Mutating a minibinder against a Micrococcales endonuclease domain-containing protein

The target is an endonuclease domain-containing protein from Micrococcales.

Target sequence, possibly a single domain: MESRARLHFGRAGLPEPELNAEVFAEDGNFVARADFLWRDARVIVEYEGDHHRTDRRQWQSDIQRTRLLESLGWRVLRITAADLRGSALTRLLAELAALLG

Starting binder sequence: GRREKRKIFRIARRLRRIAKRIEREGVSERSFDEFSQTFLELALAFYRAGKKLSKKIRRRAKKLFRKFFKYLDKFDRELERIRRREGGKHRNQ

Modelled complex:
Amino acid sequence: MESRARLHFGRAGLPEPELNAEVFAEDGNFVARADFLWRDARVIVEYEGDHHRTDRRQWQSDIQRTRLLESLGWRVLRITAADLRGSALTRLLAELAALLG
Amino acid sequence: GRREKRKIFRIARRLRRIAKRIEREGVSERSFDEFSQTFLELALAFYRAGKKLSKKIRRRAKKLFRKFFKYLDKFDRELERIRRREGGKHRNQ
């Protein structure tokens, strides 16, 4: 599914993202590994797989990590398989094109 | 460029007309797809124009994007409500 997202980004004419790229804070500490990252634009796309668990503590940790990324200036978009088809895909690509432009 | 600016604002006017039609008639799968595809067309035109647009025009375009994202969110929520009513919710009557 991640490979399909990458294909759609390229077909739309968007720049190639870094894949599985690490993000660090100003102090050098590891913050996250991003599925898709456009570093100059500070945009991250995270793919939510079907195996996503509803563990409340892990979900709260994910929210805190996202907030940390946002505090560092990153825009974080979370997508699922449903976002890779139909009008949802068109919406995603429009959002990315606007953020990257 | 004047050419890139004209293209961007031509698409923006078309997108505004689609939005007004949806507000008047209600959202459907087809009208949401039309809005979304036209918005993608606008965003790609803006992305491709890049440095050819003045700083003033880029600022103006970004204000338009914020407005159109609000429409996108509104129409998406409306369409989802329609889908839930038609697409498998249980009824008590």

All the structures and binding effects that follow are predicted by computation, and none has been measured.

1. We begin with D73E, in the binder's third helix, and predicted binding is sharply reduced. Asp73 forms a salt bridge with the target's Arg91. Glutamate keeps the charge but is one carbon longer, so reach or geometry may matter here as well as charge. The starting design remains the current lead.

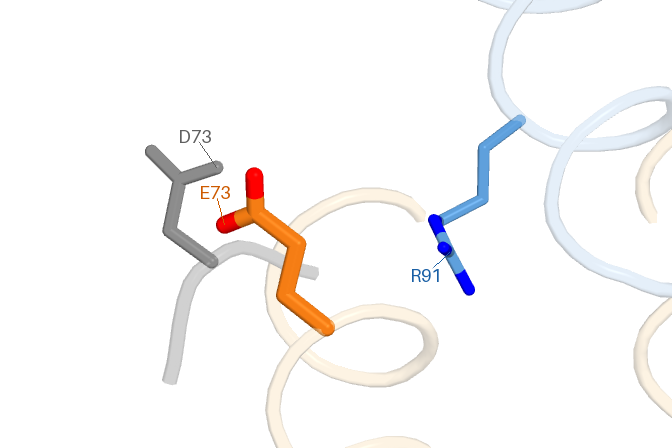
D73E beside target Arg91, with the old side chain gray, the new one orange and the target blue. Only one of the repeated predictions is pictured each time, with dashes for its possible hydrogen bonds; a bond that most other predictions lack is treated as absent in the text.

2. Next is K62A, on the same helix, which greatly reduces predicted binding. Lys62 only grazes the target's last residue, Gly101. Alanine removes a long, positively charged side chain, but so faint a contact does not explain so large a loss.

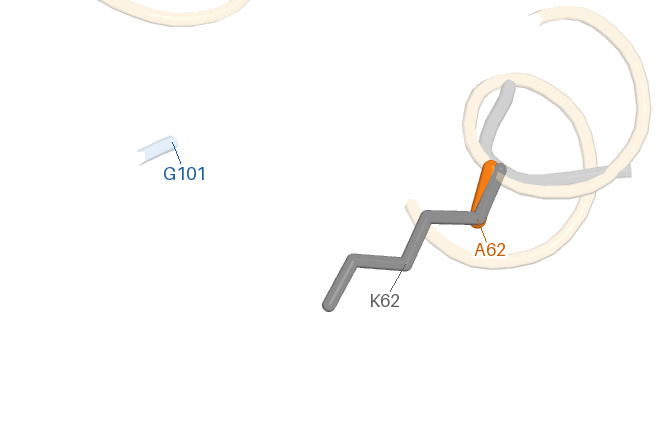
K62A near target Gly101, overlaid on the earlier pose.

3. This design combines S36T, Q37S and D73Q, and predicted binding is much reduced. On the binder's second helix, Ser36 brushes target Ser87, Thr90 and Arg91, and Gln37 brushes Thr90. Neutral glutamine at 73 cannot keep the salt bridge to target Arg91, a plausible cause that we cannot separate from the other mutations.

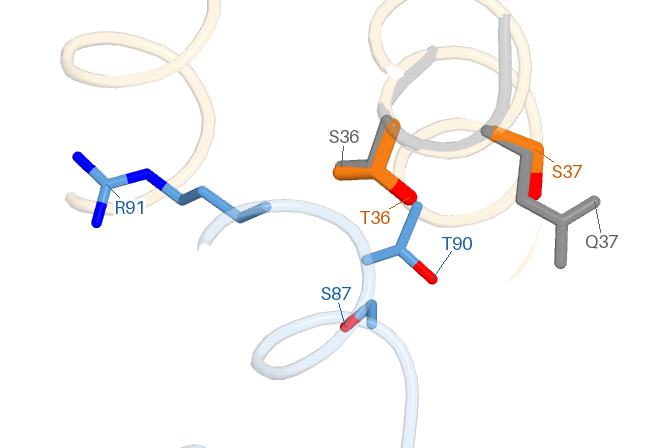
S36T and Q37S near target Ser87, Thr90 and Arg91, overlaid on the earlier pose.

4. With F39Y, in the second helix, predicted binding is strongly reduced. Phe39 rests against the target's Ala94. Tyrosine adds just a hydroxyl, which may be hard to accommodate beside a methyl group that offers no hydrogen bond.

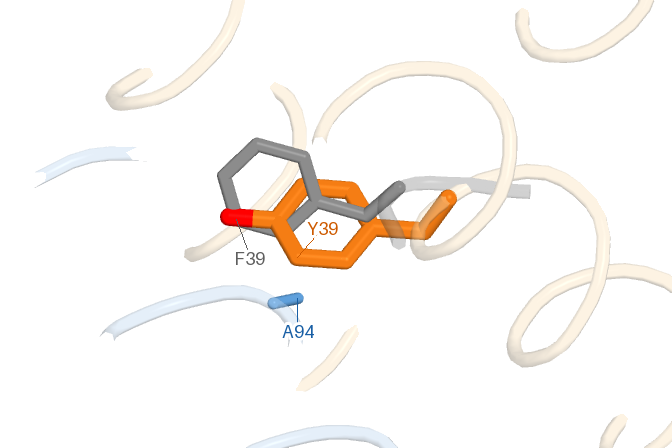
F39Y beside target Ala94.

5. One position along, L40G reduces predicted binding by a wide margin. Leu40 lies against target Thr90, Leu93 and Ala94. Glycine has no side chain to cover this largely nonpolar patch, and it tends to loosen helices; either effect could contribute.

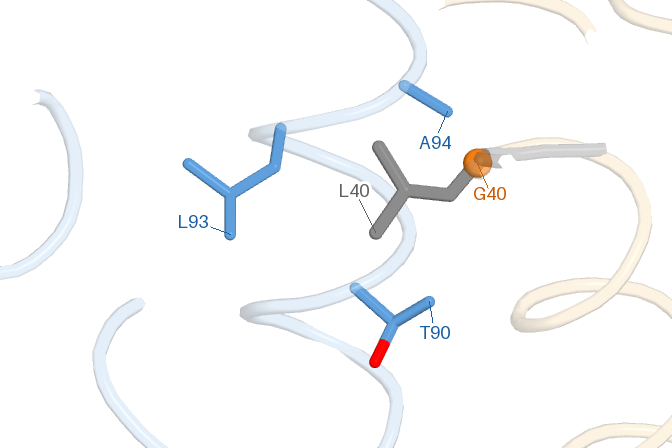
L40G with target Thr90, Leu93 and Ala94, overlaid on the earlier pose.

6. Now A43I, also in the second helix: predicted binding is improved. Ala43 meets target Ala94, Ala97 and Ala98, whereas the bulkier isoleucine keeps only Ala94, and the binder shifts. Binder Phe32, Phe39 and Tyr47 gain contacts with target Gly86, Thr90 and Ala98, respectively, while binder Leu40, Phe46 and Tyr47 lose target Ala94, Gly101 and Pro15. The benefit probably comes from the new seating as a whole. This design becomes the current lead.

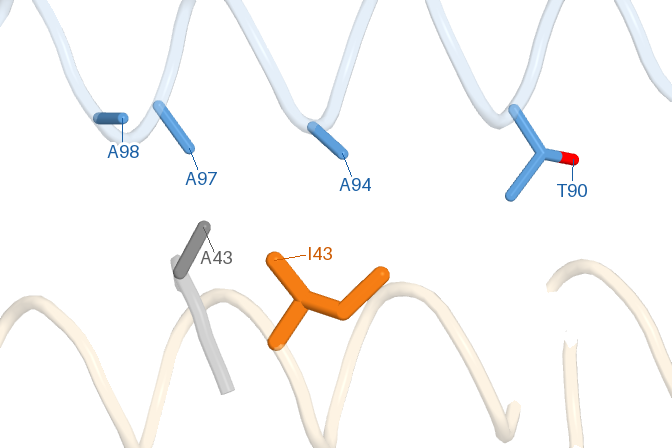
A43I among target Thr90, Ala94, Ala97 and Ala98.

7. Adding D33N, Y47W and L72R leaves predicted binding greatly reduced. In the current lead, Asp33 makes a salt bridge with target Arg11, Tyr47 covers target Ala97 and Ala98, and Leu72, on the third helix, meets target Ser87 and Thr90. The mutations remove a negative charge, enlarge a ring and put a positive charge near target Arg91. Any of these could be responsible.

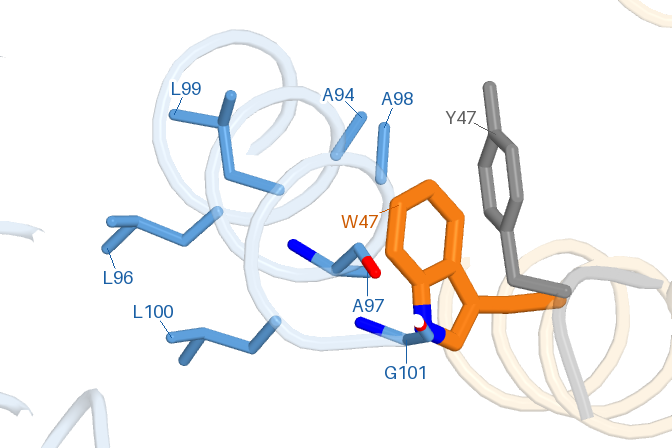
Y47W near target Ala94, Ala97, Ala98 and Gly101, overlaid on the earlier pose.

8. Here Y47M comes alone, and predicted binding is sharply reduced. Tyr47 lays a flat ring over target Ala97 and Ala98, and flexible methionine may be a poor substitute in this setting. The variant cannot be placed reliably, so its contacts are unknown.

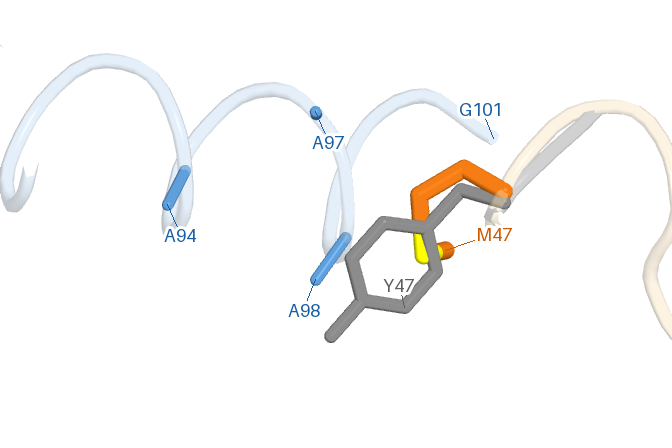
Y47M with target Ala94, Ala97, Ala98 and Gly101, overlaid on the earlier pose.

9. Together, I43V, L72Y and D73E strongly reduce predicted binding. Valine trims the side chain touching target Ala94, and tyrosine brings a large ring with a polar tip toward target Ser87 and Thr90. Binder Asp73 both hydrogen bonds to Ser87 and pairs with Arg91 on the target. Lengthening it is a suspect, given design 1, but is not isolated here.

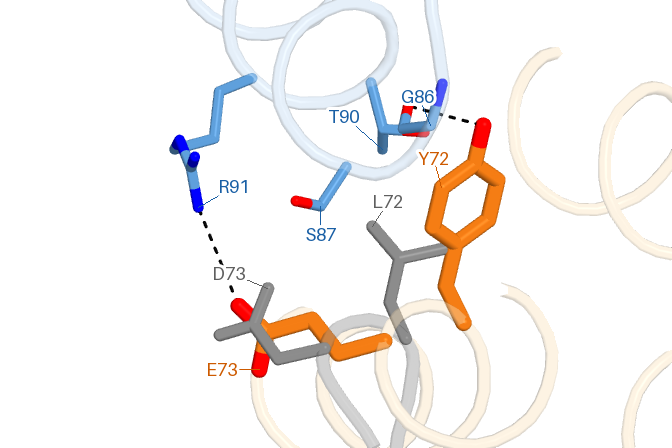
L72Y and D73E beside target Gly86, Ser87, Thr90 and Arg91.

10. For L40S, Y47K and F69I, predicted binding is much reduced. Binder Leu40 contacts target Thr90 and Leu93, Tyr47 covers target Ala97 and Ala98, and Phe69, on the third helix, leans on target Arg91. Substituting smaller or charged side chains probably strips away nonpolar contact across the site.

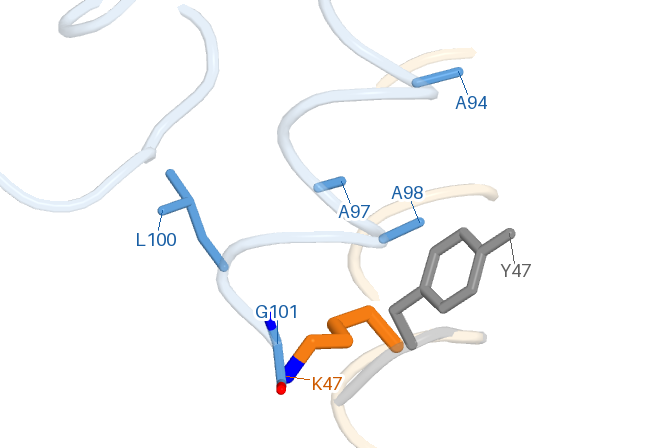
Y47K near target Ala97, Ala98, Leu100 and Gly101, overlaid on the earlier pose.

11. The next design carries L40K, L44F and R48K, all in the second helix, and shows a large reduction in predicted binding. Leu44 only skims target Ala12, Leu14 and Ala97, while Arg48 hydrogen bonds to the backbone of target Gly13. Lysine at 48 may lose that bond, and lysine at 40 would put a charge against target Leu93, though neither is tested alone.

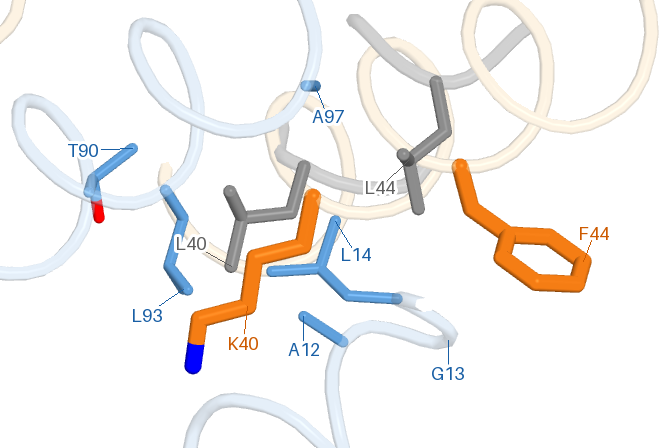
L44F and L40K with target Ala12, Gly13, Leu14, Thr90, Leu93 and Ala97.

12. With I43V, L72V and D73P, predicted binding is heavily reduced. The valines offer less surface to target Ala94, Ser87 and Thr90. Proline cannot reproduce aspartate's bonds to target Ser87 and Arg91, and may also distort the binder's third helix. The current lead still carries only A43I.

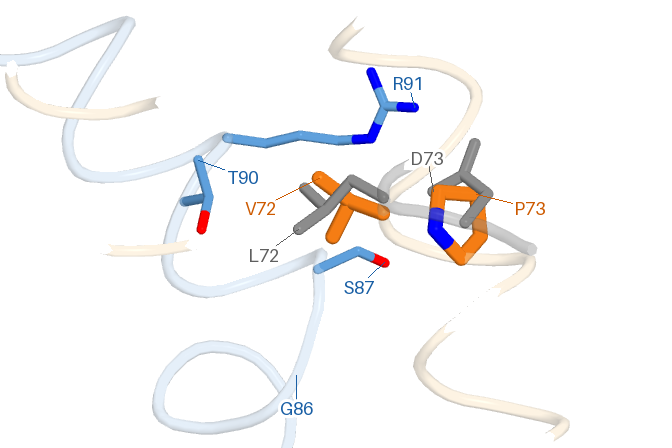
L72V and D73P near target Gly86, Ser87, Thr90 and Arg91, overlaid on the earlier pose.

13. The next combination is L44F, Y47M and L72F, and predicted binding is improved. The binder shifts, and Phe44 sits against target Arg11, Ala12 and Gly13, where leucine made only glancing contacts. Met47 reaches target Gly13, Leu14, Ala97, Leu100 and Gly101, and Phe72 adds target Arg91 to Ser87 and Thr90. Among other changes, binder Ile43 gains target Leu93 as Leu40 loses it, and binder Arg48 gives up its hydrogen bond. Broader coverage of the target's loop may help, but no single mutation earns the credit. Since Y47M alone is harmful in design 8, its surroundings appear to matter. All three mutations join A43I in the current lead.

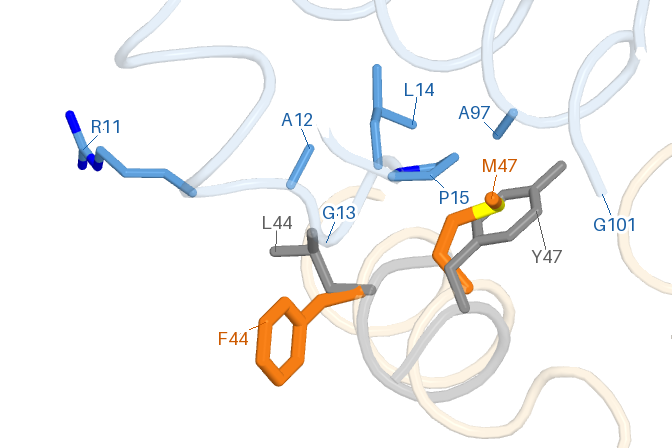
Y47M and L44F near target Arg11 to Pro15, Ala97 and Gly101, with the old binder overlaid on the new pose.

14. I43A restores the original alanine, and predicted binding is greatly improved. Ile43 touches target Leu93 and Ala94; alanine keeps only Ala94. Binder Leu40 now regains both, and Phe44 gains target Leu14. In exchange, Met47 loses target Gly13, Phe65 loses target Ala94, and Lys62 loses a hydrogen bond to the backbone of target Gly101. Compare design 6: the preferred size at 43 seems to depend on the neighbors, and here a small residue may let them settle closer. This becomes the current lead.

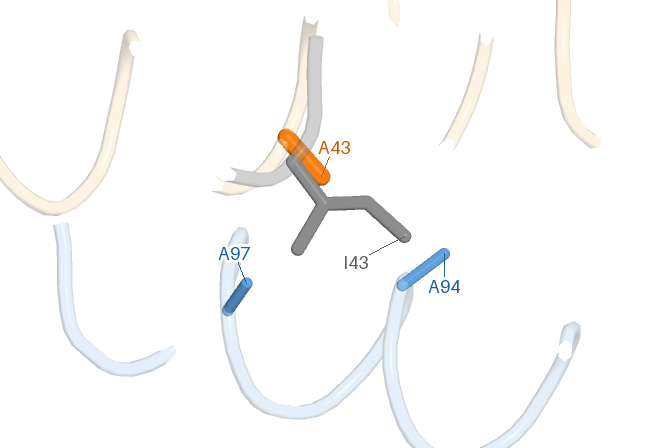
I43A beside target Ala94 and Ala97, with the old binder overlaid on the new pose.

15. F65Y, in the third helix, reduces predicted binding. Tyrosine keeps phenylalanine's contact with target Ala98, and it also touches target Ala94 and hydrogen bonds to its backbone. However, binder Phe44 loses target Leu93, and Phe46 loses target Ala98 and Gly101. The new bond apparently does not repay the packing lost elsewhere, and Phe65 stays.

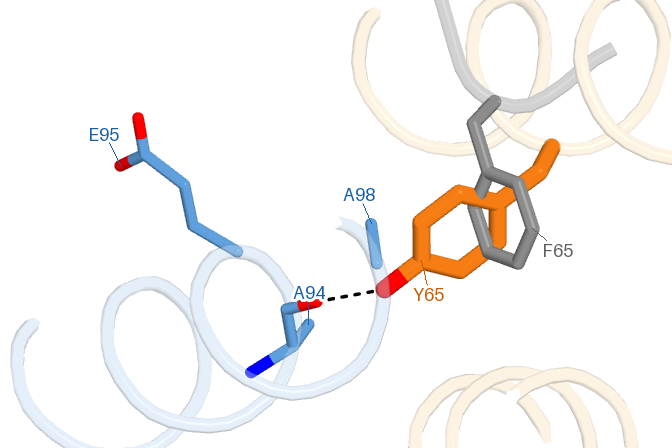
F65Y with target Ala94, Glu95 and Ala98.

16. With F69W, predicted binding is reduced. Tryptophan meets the same target residues as phenylalanine, Arg91, Ala94 and Glu95, and binder Asp76 even gains a salt bridge to Arg91. The contacts do not explain this result. The current lead keeps Phe69.

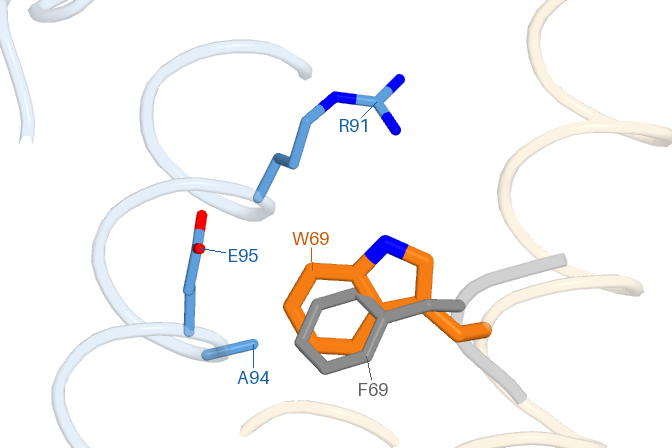
F69W against target Arg91, Ala94 and Glu95.

17. M47L leaves predicted binding essentially unchanged. Leucine keeps methionine's contacts with target Leu14, Pro15, Ala97 and Leu100, losing only Gly101. Either nonpolar chain seems to suit this junction of loop and helix, and the current lead retains Met47.

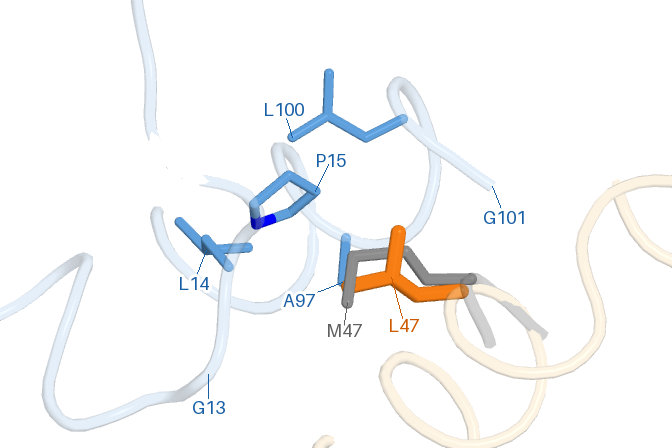
M47L among target Gly13, Leu14, Pro15, Ala97, Leu100 and Gly101.

The best overall is design 14, whose predicted binding is greatly improved over the start and whose interface is modelled with confidence. Its net mutations are L44F, Y47M and L72F.

Final binder sequence: GRREKRKIFRIARRLRRIAKRIEREGVSERSFDEFSQTFLELAFAFMRAGKKLSKKIRRRAKKLFRKFFKYFDKFDRELERIRRREGGKHRNQ

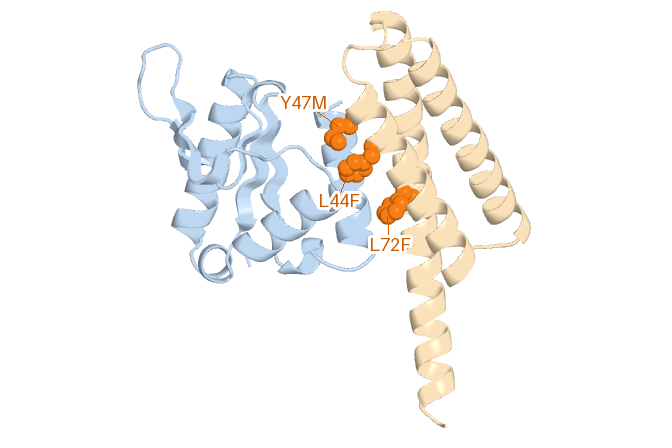
The final complex, with the target pale blue, the binder pale orange and side chains that differ from the start as orange spheres.

So what does this target want? The predictions favor a mostly nonpolar face covering its alanine-rich helix and the adjacent loop. On the binder's second helix, that means Phe39 and a small Ala43 against target Ala94, Leu40 across target Thr90, Leu93 and Ala94, and Phe46 over target Ala98 and Gly101. An aromatic Phe44, with methionine or leucine at 47, spans the target's helix and its loop from Ala12 to Pro15.

On the third helix, the predictions favor phenylalanine at 65, against target Ala98, and at 69 and 72, around target Arg91. That arginine pairs with the binder's short, acidic Asp73. Binder Arg58 and Asp76 add hydrogen bonds to the target's Gly101 backbone and Ser87, though neither is tested by mutation.

The predictions argue against tyrosine at 39 or 65, tryptophan at 69, glycine at 40, alanine at 62 and glutamate at 73. Charged replacements at 40, 47 and 72 also fare poorly, but appear only alongside other mutations. Positions 43 and 47 are best chosen together with their neighbors, since a side chain that suits one modelled arrangement may not suit another.